Gly49 of the target, nicotinamide-nucleotide amidase, has no side chain, which leaves its backbone easy to reach. It lies in a strand with Val50 and Val51, flanked by helices and loops. The starting design, an 82-residue minibinder, pairs its own strand with this one and sets two helices nearby. All structures and binding changes here come from computation, and no measurement has confirmed them.

Target sequence: MSTGPSTAELVASLIERGLSLATAESLTGGAVATELVGVPGVSATFQGGVVAYQNSVKASVLGVSEELLERVGSVDGEVAVQMALGVCRITGANVGLATTGAAGPEAHDGKAVGTVFLAVALNGVAQYREYHFDGDREAIRAQARHSALSLLADVVNSSQQTFGKQPGTKQFDR

Starting binder sequence: DEEEEERRRLEREFYDEFFQELLRRARERYERGEEVETPDPIQILAADEDDGGPYEISLETYEEWYEEFKEEFLERERRRRQ

Predicted structure:
């Protein structure tokens, strides 16, 4: 059982604060967005999102650094940060929520199965958290979805916190 | 910095228009039953409660639409500055 707010409560908080949200999903495959759109009235905050399984899509659409992707692969905290910042740029959202990780069945990009990075960008300031989930692919993806929404709720409910600047995404004229 | 603020404003305007156009075109392809035959699809996630999404397009399609729209946008901006 989650001890944090429900998805409906999270959506209500975003709307009350005048924040807009977008998602950039990899391993979760759109499941975070699916849970969000299940809340009536979510279009008042949720702007949409992008599912980017391949590094080329992360780079071309979300503006993740190609050099970074070549060096560390897609399962990385800074990649998650750049995905979150990139989707904010594309959609105009104040808040970006990103997921990337190794859902299995095999290790990916030098990371063990279950290694997941989740990132939240709020008004151009981003952070990430590293998770290690147990279970099969579906269990890992479900845990990632739940933890992504929980992380977002933490950031939204902490009105006094200001996250430090994170490395940015590609600029418009790239 | 005045130039930096102007660049950010133009970038915001561009993406506001482009993202809506991207959603519109992707939805139209889905409604026509067009298949996306690529190992690397991009899924565009719509915010509408009644929307059936996600909508898939190829990276090549995304890049074509982006460049086409960017060219049109820049031409419009040049006319506006005159």
């Amino acid at each position: 059982m989650s001890t944090g707010p429900s998805t409906a409560e999270l959506v209500a908080s975003l709307i009350e604060r005048g924040l807009s949200l977008a998602t950039a999903e990899s391993l979760t495959g759109g499941a975070v967005a699916t849970e969000l759109v299940g809340v009536p009235g979510v279009s008042a905050t949720f702007q949409g999102g992008v599912v980017a399984y391949q590094n080329s899509v992360k780079a071309s659409v979300l503006g993740v650094s190609e050099e970074l992707l070549e060096r560390v692969g897609s399962v990385d905290g800074e990649v998650a940060v750049q995905m979150a910042l990139g989707v904010c740029r594309i959609t105009g959202a104040n808040v970006g929520l990103a997921t990337t990780g190794a859902a299995g069945p095999e290790a990916h990009d030098g990371k063990a199965v279950g290694t997941v990075f989740l990132a939240v960008a709020l008004n151009g300031v981003a952070q990430y958290r590293e998770y290690h989930f147990d279970g099969d692919r579906e269990a890992i993806r479900a845990q990632a979805r739940h933890s992504a929404l929980s992380l977002l709720a933490d950031v939204v409910n902490s009105s006094q916190q200001t996250f430090g600047k994170q490395p940015g995404t590609k600029q418009f004229d790239r | 910095d005045e130039e930096e603020e102007e660049r950010r404003r133009l970038e915001r305007e561009f993406y506001d228009e482009f993202f809506q156009e991207l959603l519109r075109r992707a939805r139209e392809r889905y409604e026509r039953g067009e298949e996306v035959e690529t190992p690397d699809p991009i899924q565009i996630l719509a915010a509408d409660e009644d929307d059936g999404g996600p909508y898939e397009i190829s990276l090549e399609t995304y890049e074509e639409w982006y460049e086409e729209f960017k060219e049109e946008f820049l031409e419009r901006e040049r006319r506006r500055r005159q």

Every mutation is in the binder, and each variant is built on, and compared with, the best design so far.

What happens when Tyr15, in the first helix, changes to Asn?

Prediction: This is expected to hurt binding badly. Tyr15 rests against target Arg89 and Ile90, and the small, polar Asn probably cannot replace its broad ring. The variant has no reliable placement on the target, so its contacts are unknown.

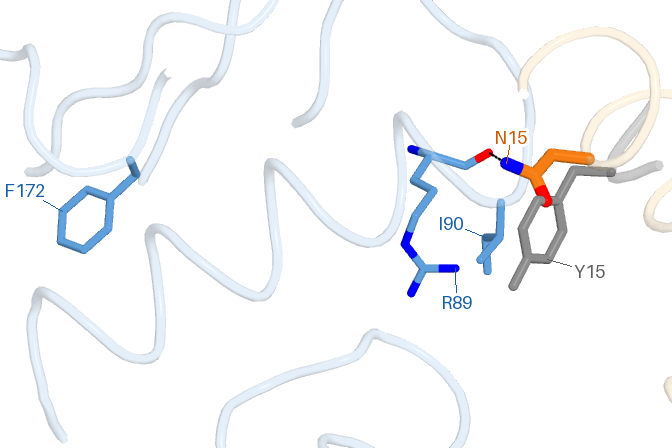
Tyr15 to Asn near target Arg89 and Ile90, with the old side chain gray, the new one orange and target residues blue. Only one of the repeated predictions is pictured each time, with dashes for its possible hydrogen bonds; the text counts only contacts that most of the models share.

How does Gln43 to Ile, in the strand, fare?

Prediction: It is expected to hurt. Gln43 lies against target Val51, and their backbones share a hydrogen bond. Ile generally suits strands and could make the same bond, yet its pose is uncertain, suggesting that the Gln side chain matters too.

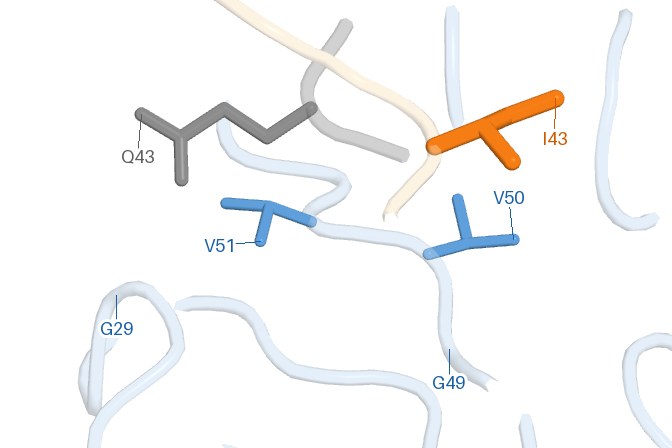
Gln43 to Ile beside target Val50 and Val51.

What follows from Asp16 to Thr, in the first helix, with Leu59 to Asn, in the second?

Prediction: The pair is expected to hurt. Asp16 only grazes target Thr91 and Gly92, while Leu59 leans on target Ser56. Asn offers less nonpolar surface, but without a dependable pose neither mutation can be singled out.

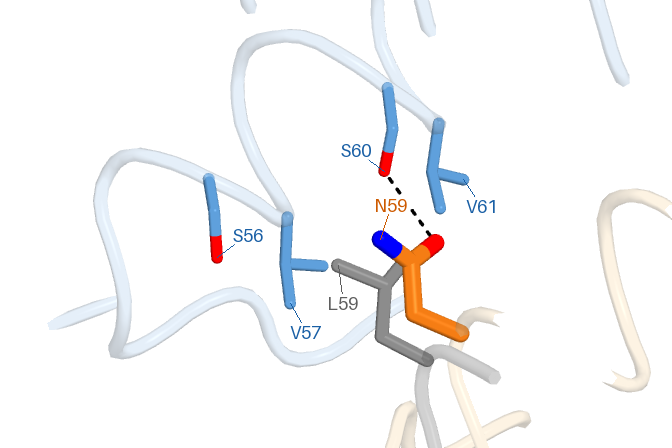
Leu59 to Asn near target Ser56 and Ser60.

What about Arg12 to Tyr with Phe19 to Met, both in the first helix?

Prediction: Together they are expected to hurt considerably. Arg12 hydrogen-bonds to the backbone of target Arg89, and Phe19 sits against target Ile90 and Thr91. Losing Arg's reach, Phe's flat ring or both may explain why the variant finds no clear position.

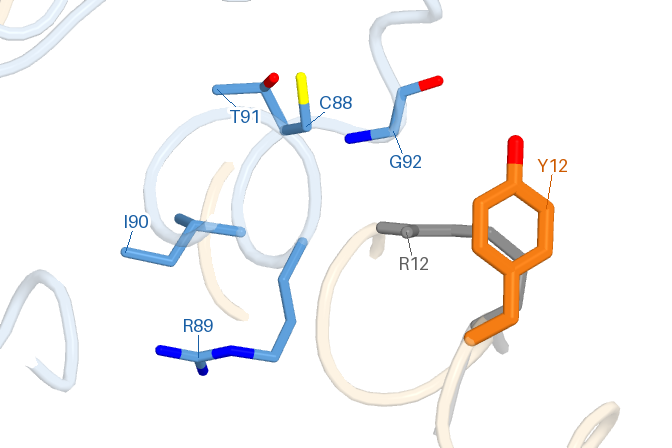
Arg12 to Tyr, overlaid on the earlier pose, near target Arg89.

How do Glu11 to Asp, Asp40 to Gln and Ala47 to Glu act together?

Prediction: They are expected to hurt a great deal. Helix residue Glu11 hydrogen-bonds to target Phe172's backbone. In the loops, Asp40 bonds to target Gln54, and Ala47 meets target Phe46 and Gln47. Altered reach or a charge beside Phe46 could be responsible, but the new contacts are unresolved.

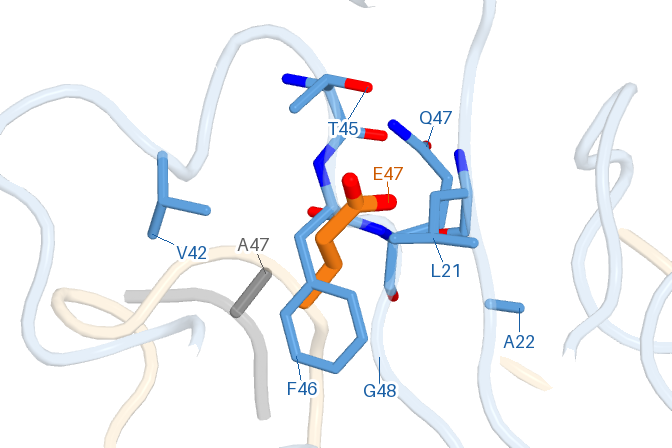
Ala47 to Glu, overlaid on the earlier pose, near target Phe46 and Gln47.

What comes of Glu11 to His with Ile42 to Asp?

Prediction: This combination is expected to hurt severely, and its placement is doubtful. Strand residue Ile42 nestles against target Val57 and Val61, where burying a charge would likely be costly. His11 may also lose the bond to target Phe172.

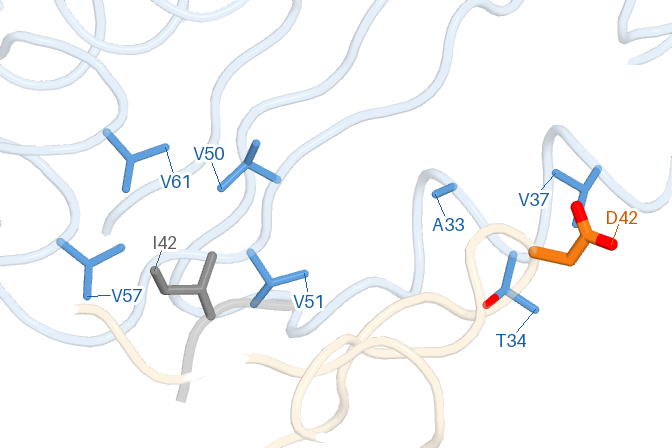
Ile42 to Asp, overlaid on the earlier pose, near target Val57 and Val61.

What does Phe19 to His do alone?

Prediction: It is expected to hurt greatly. His keeps a ring, but a smaller, more polar one, which plausibly suits target Ile90 and Thr91 less well. No trustworthy pose emerges.

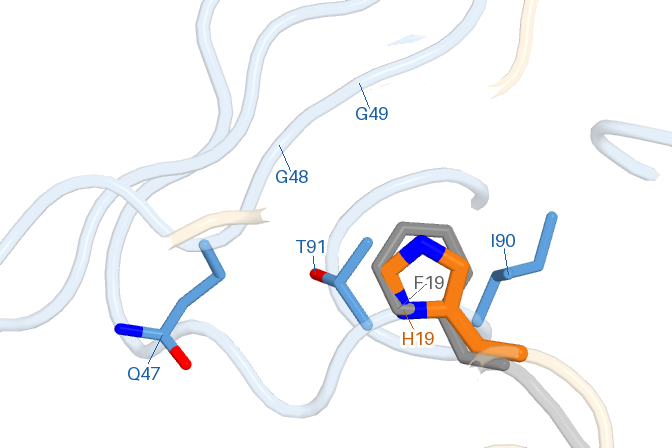
Phe19 to His, overlaid on the earlier pose, near target Ile90 and Thr91.

What if strand residue Ile44 changes to Ser and loop residue Ala46 to Ile?

Prediction: These mutations are expected to hurt. Ile44 only brushes target Gly49, and Ala46 skims target Val37, Phe46 and Gly48. Such light contacts explain little; Ser might weaken the strand or Ile crowd the loop, but the pose is too uncertain to tell.

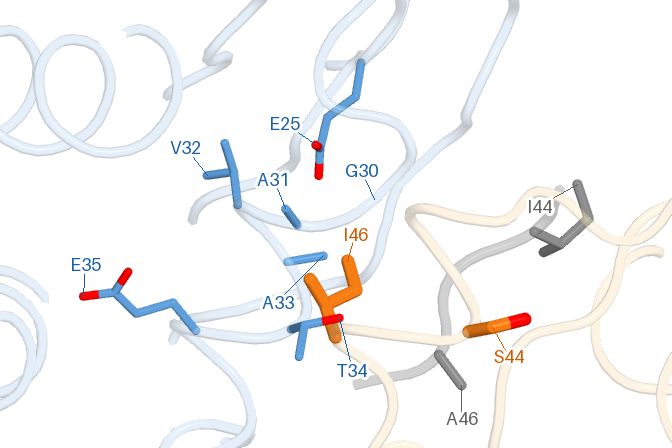
Ile44 to Ser and Ala46 to Ile, overlaid on the earlier pose, near target Ala33 and Thr34.

How does Leu59 to Met compare?

Prediction: Met is expected to hurt, and the complex is poorly defined. Both side chains are nonpolar, so Leu's branched shape or lower flexibility may be what suits target Ser56.

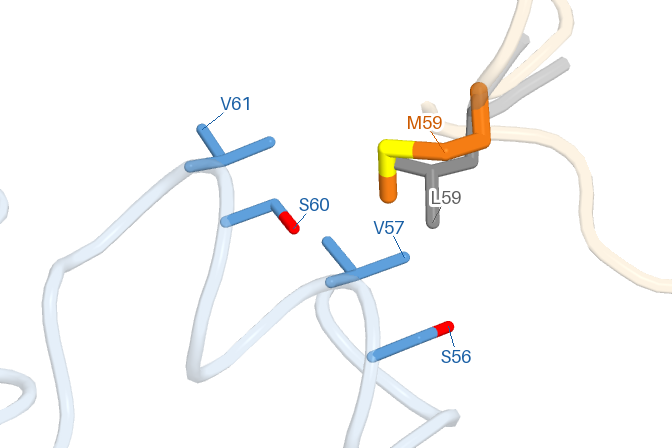
Leu59 to Met near target Ser56 and Ser60.

What is the effect of Arg7 to Gln with Phe19 to Tyr, both in the first helix?

Prediction: The pair is expected to hurt substantially, with no settled pose. Arg7 hardly reaches target Gln171, so suspicion falls on Tyr's added hydroxyl near target Ile90 and Thr91, though it is not tested alone.

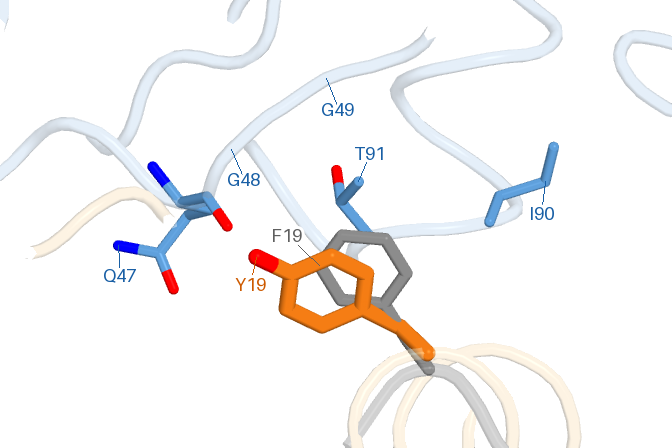
Phe19 to Tyr, overlaid on the earlier pose, near target Ile90 and Thr91.

What happens with Tyr15 to Pro?

Prediction: Pro is expected to hurt, and the binder's position is unclear. Like Asn, it removes the ring lying against target Arg89 and Ile90, a plausible shared cause. Pro also tends to disrupt helices.

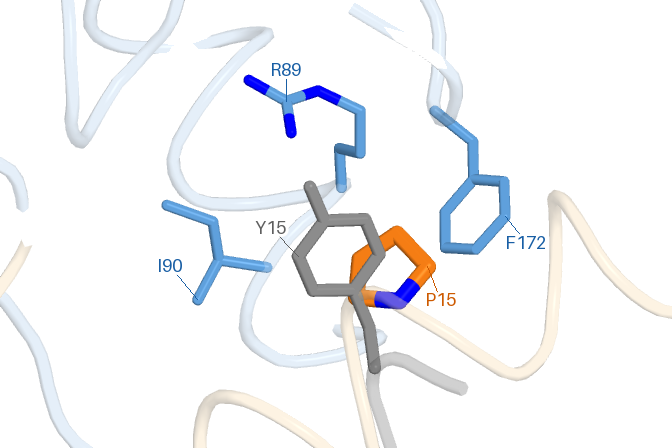
Tyr15 to Pro, overlaid on the earlier pose, near target Arg89 and Ile90.

And Arg12 to Ser?

Prediction: This single mutation is expected to hurt markedly. Ser is probably too short to reach target Arg89's backbone as Arg does, although no reliable pose is available to show it.

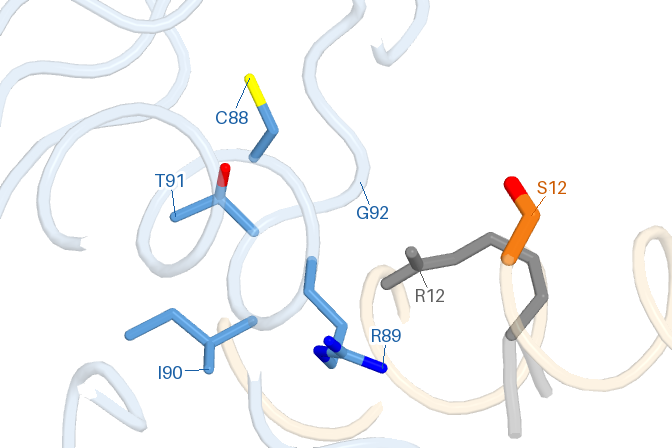
Arg12 to Ser near target Arg89.

Where do Glu11 to Asp, Gln43 to Val and Leu59 to Arg lead?

Prediction: The trio is expected to hurt. It shortens the side chain reaching target Phe172, puts a branched one beside target Val51 and brings a charge to target Ser56. With the pose unresolved, their effects cannot be separated.

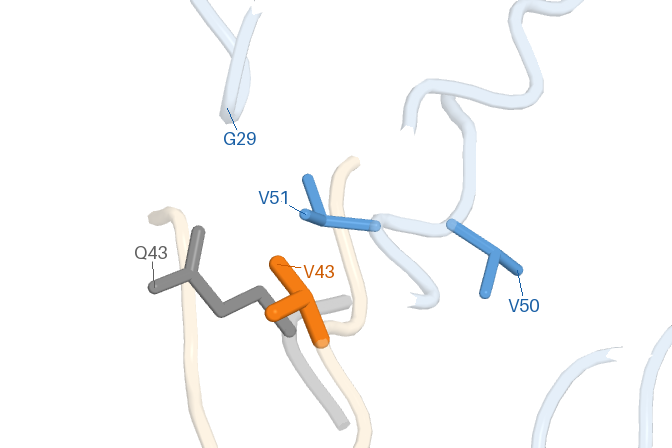
Gln43 to Val, overlaid on the earlier pose, near target Val50 and Val51.

What does Glu63 to Asp, in the second helix, change?

Prediction: It is expected to hurt sharply, leaving no dependable pose. Glu63 hydrogen-bonds to target Ser60. Asp keeps the charge but is one carbon shorter and less suited to helices, so reach or helix stability may suffer.

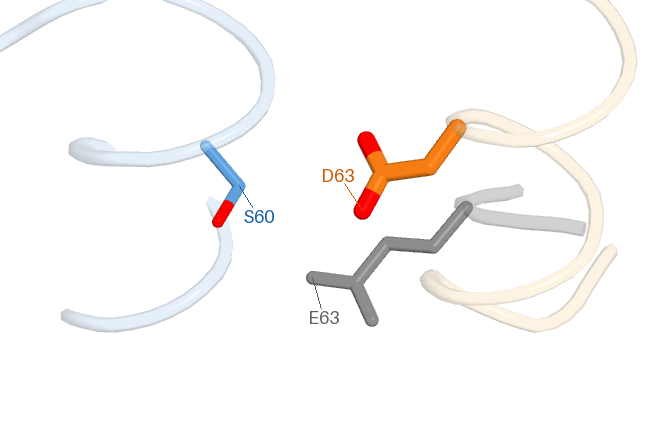
Glu63 to Asp beside target Ser60.

What results from Asp16 to Arg?

Prediction: Arg is expected to help greatly, and this becomes the best design so far. Asp16 grazes target Thr91 and Gly92, and Arg16 only Thr91, so direct contact does not explain the gain. Elsewhere, Phe19 trades target Ile90 for Gly49, Leu45 gains target Val50, and Arg12 loses its bond to target Arg89, which is evidently dispensable here. Reversing one charge on a very acidic binder may ease repulsion.

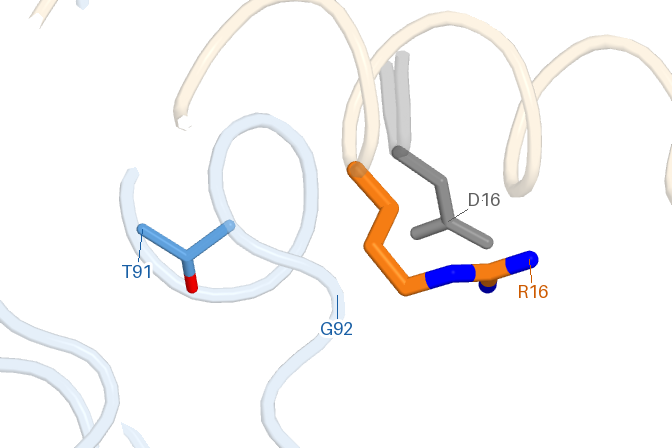
Asp16 to Arg near target Thr91 and Gly92.

With Arg16 in place, what do Asp40 to Asn, Leu45 to Ile and Ala47 to Pro do?

Prediction: The three are expected to help, and all are carried forward. Asp40 by now hydrogen-bonds to target Ser56, as does Asn. In the strand, Ile45 keeps the backbone bond to target Gly49 and exchanges target Val50 for Phe46. Pro47 adds target Gly48 to Phe46 and Gln47, while Phe19 leaves target Gly49. A snugger, stiffer strand and loop may contribute, but no mutation earns individual credit.

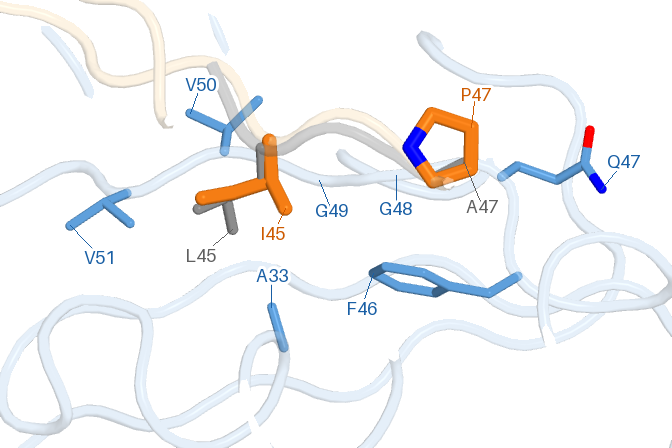
Leu45 to Ile and Ala47 to Pro near target Phe46, Gly48 and Gly49.

What about Asp1 to Ser, at the binder's tip, with Ala46 to Asp?

Prediction: This pair is expected to help, giving a new best design so far. Position 1 makes no lasting contact either way, and Asp46 just brushes target Val37, losing Ala's light touch on target Phe46 and Gly48. Ile45 gains target Gly48 and loses Val51. These shifts do not clearly account for the improvement.

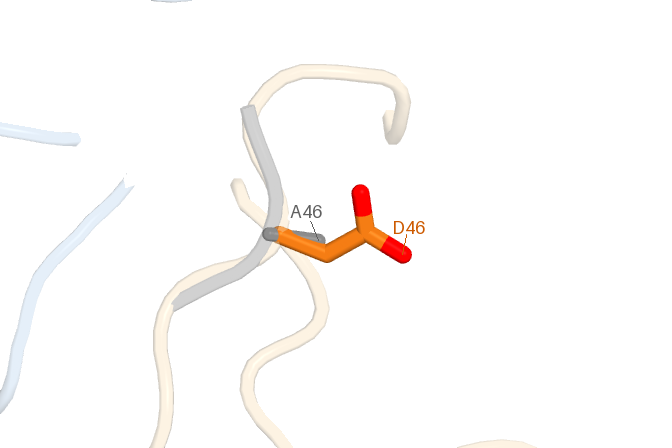
Ala46 to Asp, with no target residue close enough to draw.

What happens when loop residue Asp48 changes to Asn?

Prediction: This is expected to make little difference, so Asp stays. Both side chains hydrogen-bond to target Ser43, suggesting that the contact does not need a charge.

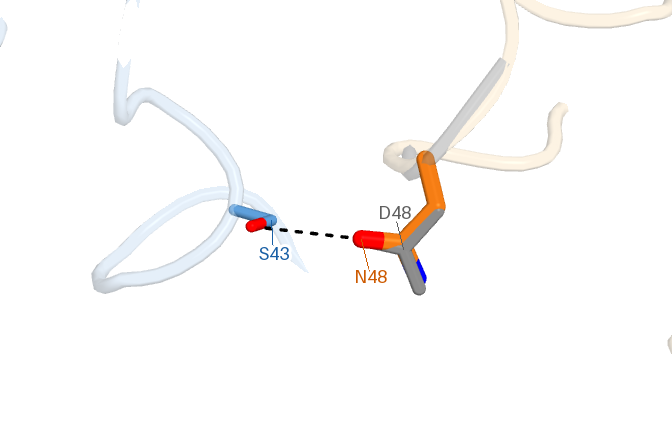
Asp48 to Asn beside target Ser43.

The overall best design carries Ser1, Arg16, Asn40, Ile45, Asp46 and Pro47. It has a well-defined modelled interface and is predicted to bind far better than the starting design.

Final binder sequence: SEEEEERRRLEREFYREFFQELLRRARERYERGEEVETPNPIQIIDPDEDDGGPYEISLETYEEWYEEFKEEFLERERRRRQ

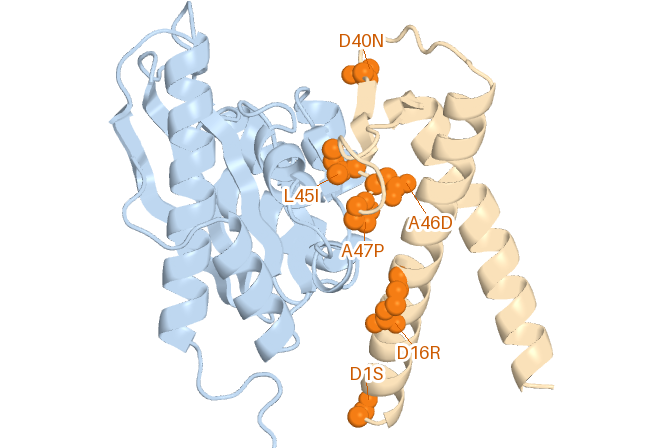
The final complex, with the target pale blue, the binder pale orange and side chains that differ from the start as orange spheres.

For this target, the predictions favor a binder strand whose Gln43 and Ile45 pair with the backbone of target Val51 and Gly49. Nonpolar side chains surround that pairing: Ile42 against target Val57 and Val61, Ile45 and Pro47 against target Phe46, Leu59 against target Ser56 and Ser60, and the ring of Tyr62 against target Val61. The first helix does best with Tyr15 beside target Arg89 and Ile90, Phe19 beside target Thr91, and Arg at 16. Short polar side chains at binder positions 40 and 48 supply hydrogen bonds to target Ser56 and Ser43.

The predictions disfavor removing the ring at 15, making 19 more polar, and replacing Gln43 or Leu59. Shortening Arg12 or Glu63 also costs the starting design, although neither is a main contact in the final one. Acidic residues at 42 and 47 look unpromising, but appear only alongside other mutations.